Mutating a nanobody against the helical face of a bacterial lipoprotein

The surface covered by this nanobody is formed mainly by two helical stretches of a lipoprotein from Gammaproteobacteria. It mixes aromatic and small nonpolar side chains with glutamines and acidic residues. Every structure described here is computed, and every gain, loss or neutral effect is likewise an estimate, not a measurement.

The target sequence is: MRPLTIDLHRLEYALDGRDTAEYYLDLENGEIRAVFPGEPAPGVMEKYDVQQDRYLQIEPLELAQSIAMREAFLFTQHDPIAHAVLSNALNGRKPLRTFDFKLEDFPETREAWLRYQTVQLREYAISWLHDNDLEPAGR

The starting nanobody is: QVQLVETGGGLVQPGGSLRLSCTASGFIGPYMAMTWYRQAPGKQRELVAVIQGSTGNTNYTDSVRGRFTISRDNTKNMVYLQMNSLKPEDTAVYYCNVGFNASWGQGTQVTVSS

Structure prediction before any mutation:
Amino acid sequence: MRPLTIDLHRLEYALDGRDTAEYYLDLENGEIRAVFPGEPAPGVMEKYDVQQDRYLQIEPLELAQSIAMREAFLFTQHDPIAHAVLSNALNGRKPLRTFDFKLEDFPETREAWLRYQTVQLREYAISWLHDNDLEPAGR
Amino acid sequence: QVQLVETGGGLVQPGGSLRLSCTASGFIGPYMAMTWYRQAPGKQRELVAVIQGSTGNTNYTDSVRGRFTISRDNTKNMVYLQMNSLKPEDTAVYYCNVGFNASWGQGTQVTVSS
Repeated sequence: MRPLTIDLHRLEYALDGRDTAEYYLDLENGEIRAVFPGEPAPGVMEKYDVQQDRYLQIEPLELAQSIAMREAFLFTQHDPIAHAVLSNALNGRKPLRTFDFKLEDFPETREAWLRYQTVQLREYAISWLHDNDLEPAGR
Repeated sequence: QVQLVETGGGLVQPGGSLRLSCTASGFIGPYMAMTWYRQAPGKQRELVAVIQGSTGNTNYTDSVRGRFTISRDNTKNMVYLQMNSLKPEDTAVYYCNVGFNASWGQGTQVTVSS
């Protein structure tokens, strides 16, 4: 058992994979640390065995998972123009960036997506914690 | 790492019915969306049904609307697909997914043939 308090909002952000940083959970204190390109991973200045024991990398959702989440969301949307434009974005180049860009044209759909995404990422984060024998932080 | 096991497929005549089950191992929260997909030979996997945990809303692809029903049992970590009035074009391997898990199960074969 690992009695850590972990920031679910930061975990959700890390799992969403919004930036180029790699995220690590510090198993000693529950902090989540970002490592940007060109920076050393946490614990590099220590022996590699310590790095394996202390830091757990937070792997973001794969592209296919992120697309599937958006497809499931669109499956429930009733604006046929938004549905067509956003579905096409998901089938094209850079599907997540294009989806986000096209969402700006559909404010109500965008608001619904953000609510949907928040719920799904929270549930995924809780599942991720359980898979790693960790308890969710107070929420 | 949620593991998924689909069951309930089989060979059925047109007009028949099947009930697919999906068991998920691991923790699945009550607001997690659950889905069924299918993949016919030589075709891409397509979304068939979704049940949203947050609202309980369901939706279906047009070709199955009114014939298929998705449901879930959170106490058993299960999701179901009741398939009625089956047609040959429903022939496919059916897969479930929960929380958009990265790993797929083996799927369950549904064959609708006279």

Residues are numbered sequentially along each chain, not by an antibody numbering scheme. At the outset, the binder's CDR1 loop lies along the target helix that runs from Y116 to D131. CDR2 and nearby framework residues meet target A72, F75 and T76, while F100 in CDR3 touches both helical stretches. Each design adds binder mutations to the parent sequence, meaning the best one found so far.

The first design combines Y31F, N59M and A102E, which probably leave the binder holding the target far less tightly. No reliable pose emerges. In the parent, Y31 rests on target V119 and E123, N59 hydrogen-bonds to the backbone of target F75, and A102 touches target Q65. The mutations remove a hydroxyl and an amide and add a negative charge near an acidic surface, but their effects cannot be separated.

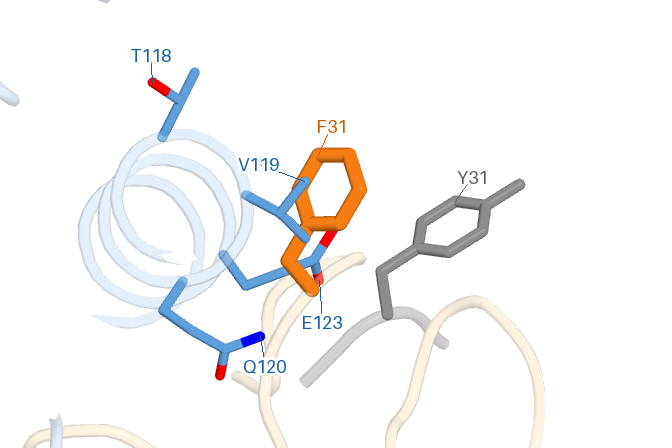
Y31F laid onto the parent's pose near target V119, Q120 and E123, with the old side chain gray, the new one orange and target residues blue. Throughout, dashed lines are the polar contacts of just the one model drawn; the text follows the consensus of the predictions, so the two can differ.

For the M32V, V50M and F100D variant, the predicted strength of binding shrinks sharply, and the pose is uncertain. The parent's M32 touches target E123, its V50 meets A72 and F75, and its F100 lies against A68, M69, A72 and Q120. Burying aspartate among these largely nonpolar neighbors is plausibly costly, although the other mutations may contribute.

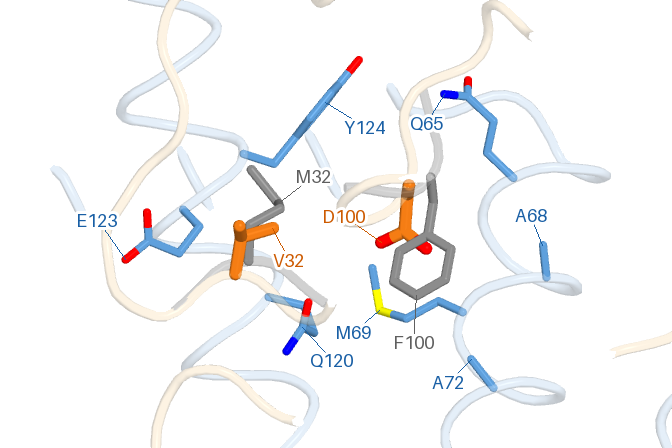
F100D and M32V, with target Q65, A68, M69, A72, Q120 and E123.

Pairing F27T with V50W brings a large predicted loss in affinity, again without a dependable pose. Threonine offers much less surface than the binder's F27, which covers target I126 and H130. Tryptophan, conversely, may be too bulky for the space beside target A72 and F75.

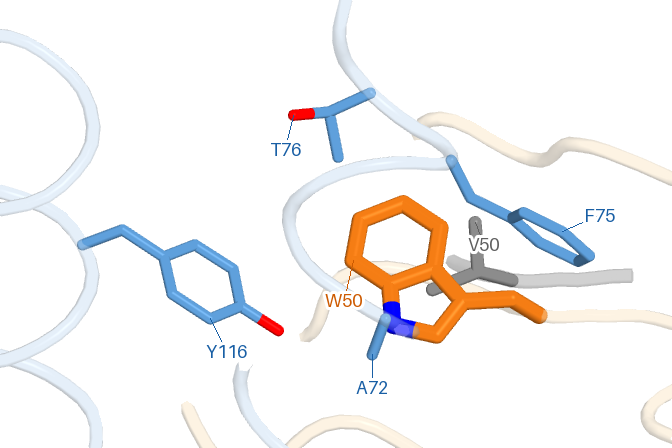
V50W beside target A72, F75, T76 and Y116.

If Y31L and N101L are introduced, binding is expected to improve. L31 keeps tyrosine's contacts with target V119 and E123 and its backbone hydrogen bond to Q120, and adds another to E123. Position 101 only grazes target Q65, before and after. Elsewhere, binder A33 reaches target Y116, F100 trades target A68 and A72 for Y124, and Q1 loses its bond to target D131. The smaller leucine at 31 may let CDR1 settle more closely. This design becomes the parent sequence.

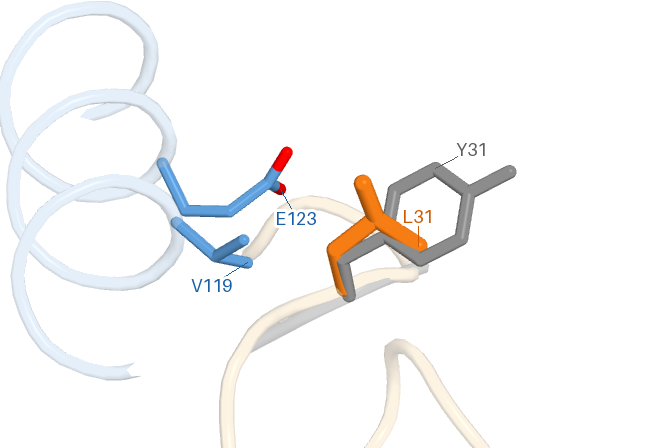
Y31L against target V119 and E123.

According to the prediction, N59L, F100V and A102H make the binder much worse at holding the target. With no trustworthy pose, the cause can only be inferred. Leucine cannot form the side-chain hydrogen bond from position 59 to target F75, and histidine crowds more bulk toward target Q65. Valine remains nonpolar but is probably too short to span target M69 and Y124 as F100 does.

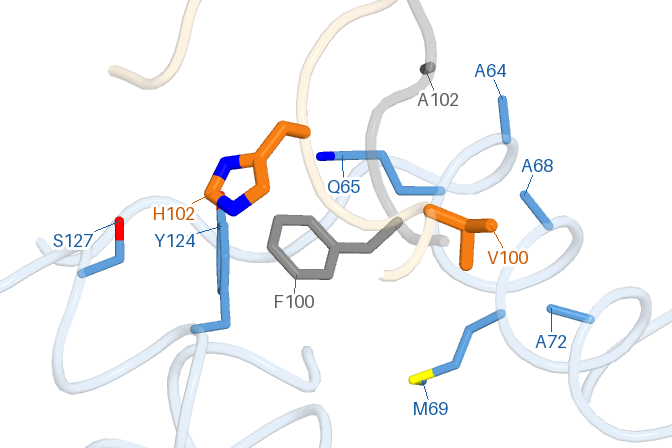
F100V and A102H among target Q65, A68, M69, A72 and Y124.

F27L, G29A and L31R together probably impair binding severely. L27 loses phenylalanine's hold on target I126, S127 and H130, while A29 gains contact with target E123. R31 forms a salt bridge with E123 but gives up leucine's backbone hydrogen bonds to Q120 and E123. An attractive charge pair evidently need not compensate for a disturbed loop.

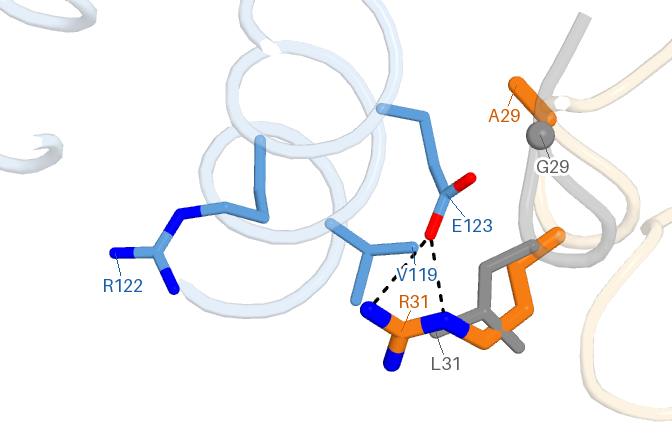
L31R and G29A near target V119, R122 and E123.

L31I, G99S and A102V probably leave the binder attached far more weakly. I31 retains contact with target E123 but loses V119 and the backbone bonds, and binder A33 lets go of target Y116 and Q120. S99 makes only glancing contacts, as glycine did, and position 102 shifts from target Q65 to A64. Isoleucine's branch near the backbone, or the added side chain at 99, may displace the binder.

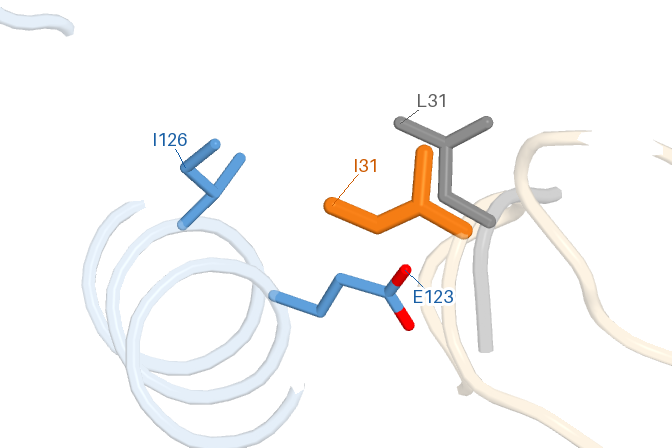
L31I near target E123 and I126, with the old binder laid onto the new pose.

For the F27Q, A33N and S54I variant, computed binding falls steeply, and no pose is dependable. Polar amides replace the binder's nonpolar contacts with target I126 and H130 at position 27 and with Y116 at position 33, which may explain the loss. The parent's S54 hardly reaches target V119.

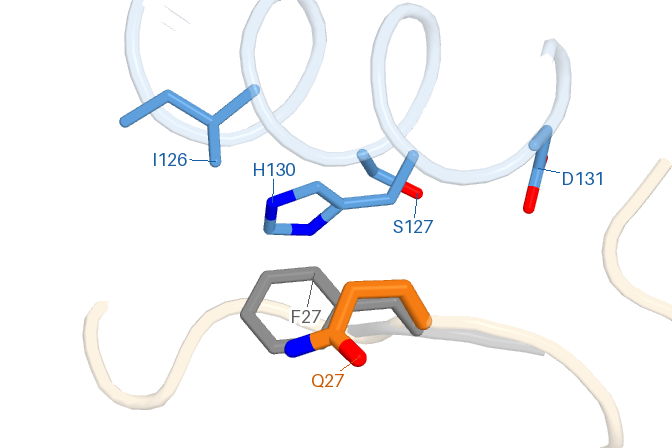
F27Q beside target I126, S127, H130 and D131.

The variant carrying A33V, N57T and A102K shows a predicted gain in affinity. V33 keeps alanine's contact with target Y116 and its backbone bond to Q120, and now also presses against Q120. K102 still touches target Q65 but extends to a salt bridge with E62. Position 57 has no lasting contact in either form. Binder F100 regains target A68 and A72, though F27 loses its backbone bond to S127. Fuller packing and complementary charge may both help, and all three mutations enter the parent sequence.

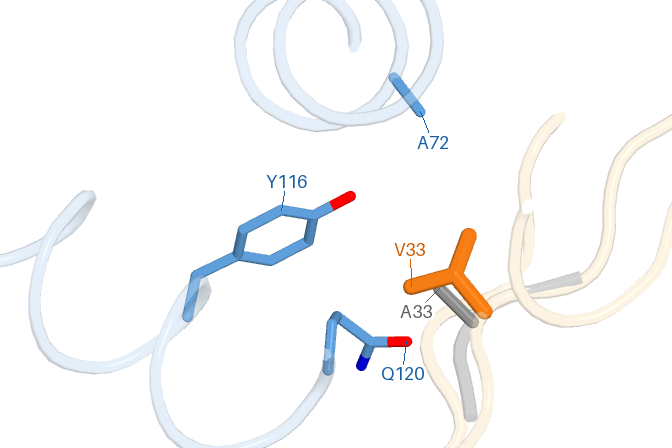
A33V among target A72, Y116 and Q120.

If Q52T, S54E and N59G are introduced, the predicted verdict is improvement. The binder loses the hydrogen bonds from Q52 to target T76 and from N59 to the backbone of target F75, leaving only slight contacts, and position 54 stays clear of the target. Framework L47 gains contact with target E71. Shorter side chains might allow a closer approach, but the contacts do not really explain the result. This design is the new parent sequence.

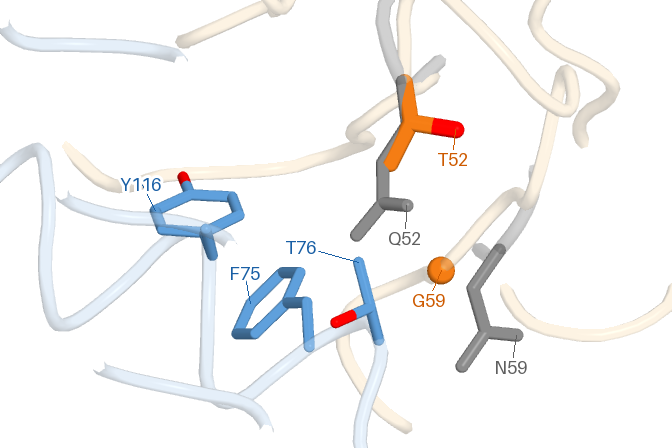
Q52T and N59G near target F75, T76 and Y116.

According to the prediction, T52V, G59N and L101R make the binder worse at holding the target. V52, like threonine, only brushes target T76, and N59 restores its bond to F75. R101 hydrogen-bonds to target S127 but abandons Y124, against which L101 now lies in the parent. Binder L47 also loses target A72, and T61 loses F75. The new polar bonds seem not to repay the lost nonpolar contacts.

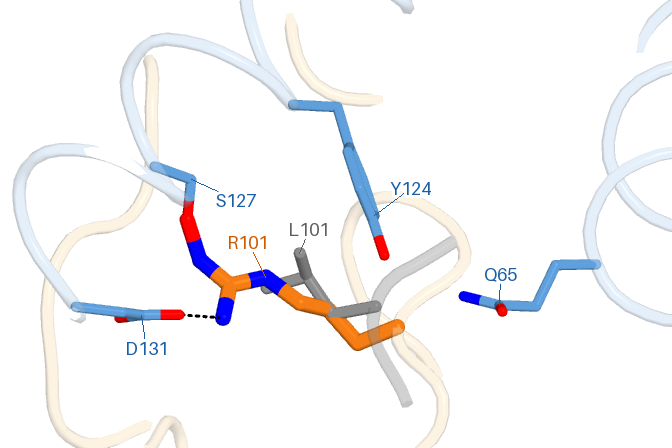
L101R near target Q65, Y124, S127 and D131.

P30N, L31N and V50Y probably impair binding greatly, and the model finds no convincing pose. Replacing the binder's proline may loosen CDR1, and N31 is a polar substitute for the leucine on target V119. Tyrosine again puts a large ring where V50 meets target A72 and F75.

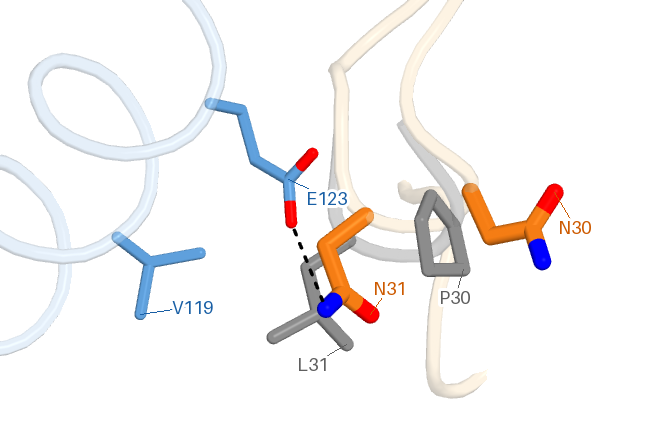
L31N and P30N near target V119 and E123.

F27L and V33S probably leave the binder holding the target about as tightly as before. L27 keeps target H130 but loses I126 and S127. S33 exchanges valine's packing for a hydrogen bond to target Y116 and preserves the backbone bond to Q120. Either both mutations are tolerated or their effects cancel, so F27L need not have caused the earlier loss in which it featured. The parent sequence is retained.

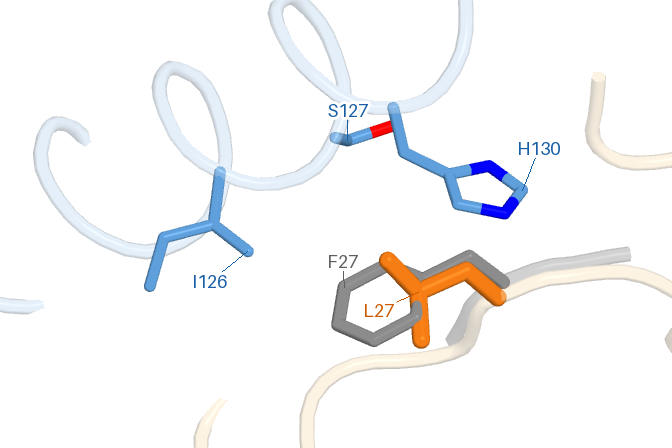
F27L beside target I126, S127 and H130.

For the G29L, T57I and G59N variant, predicted binding weakens greatly. L29 presses on target E123 and S127, where glycine scarcely touched E123, and N59 again bonds to F75. However, I57 loses the contact that T57 has acquired with target T76, binder V50 loses A72, and F100 loses Y116. The added bulk may push the binder out of position.

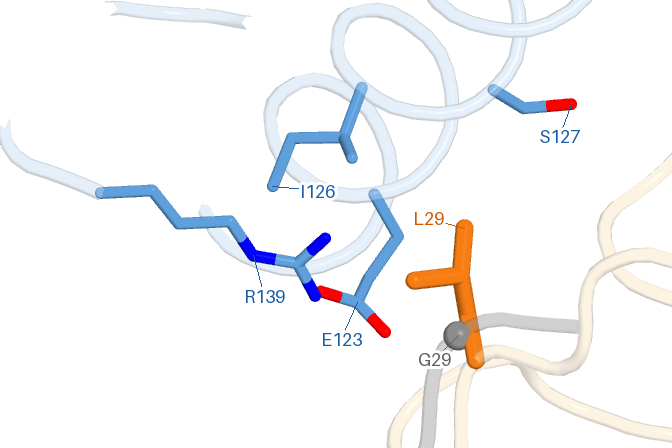
G29L near target E123, I126 and S127.

Combining M32K, V50I and K102N gives a predicted loss in affinity. K32 stays on target E123 and adds a hydrogen bond to S127, while I50 adds target T76 to A72 and F75. N102 reduces the salt bridge with target E62 to a hydrogen bond. Binder L31 also loses its backbone bond to E123, L47 loses E71, and L101 loses Y124. The missing charge pair and these scattered losses probably outweigh the additions.

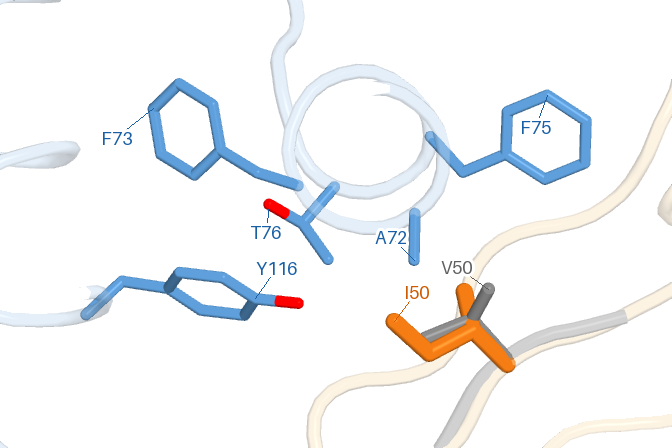
V50I among target A72, F75, T76 and Y116.

The best design overall carries Y31L, A33V, Q52T, S54E, N57T, N59G, N101L and A102K. It is predicted to bind far better than the starting nanobody, and its interface is modelled with confidence.

Its sequence is: QVQLVETGGGLVQPGGSLRLSCTASGFIGPLMVMTWYRQAPGKQRELVAVITGETGTTGYTDSVRGRFTISRDNTKNMVYLQMNSLKPEDTAVYYCNVGFLKSWGQGTQVTVSS

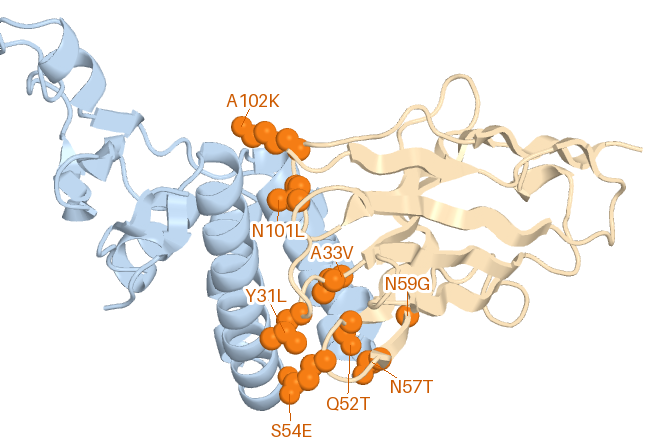
The final complex, with the target pale blue, the binder pale orange and side chains that differ from the start as orange spheres.

The predictions favor a closely fitted, mostly nonpolar binder surface, although every design changes several positions, so individual preferences remain inferences. In CDR3, they favor aromatic F100 spanning both helical stretches, L101 on target Y124, and a positive residue at 102 facing target E62. In CDR1, they favor L31 on target V119 and E123, M32 beside E123, and a compact valine, or perhaps serine, at 33, with the backbone bonds to target Q120 intact. Position 27 suits phenylalanine or possibly leucine against target H130.

Around target A72, F75 and T76, the predictions favor the binder's L47, V50 and T61, with threonine at 52 and 57 and glycine at 59. They disfavor larger side chains at 29 and 50, small or charged replacements for F100, and new hydrogen bonds or salt bridges that come at the expense of existing packing and backbone contacts.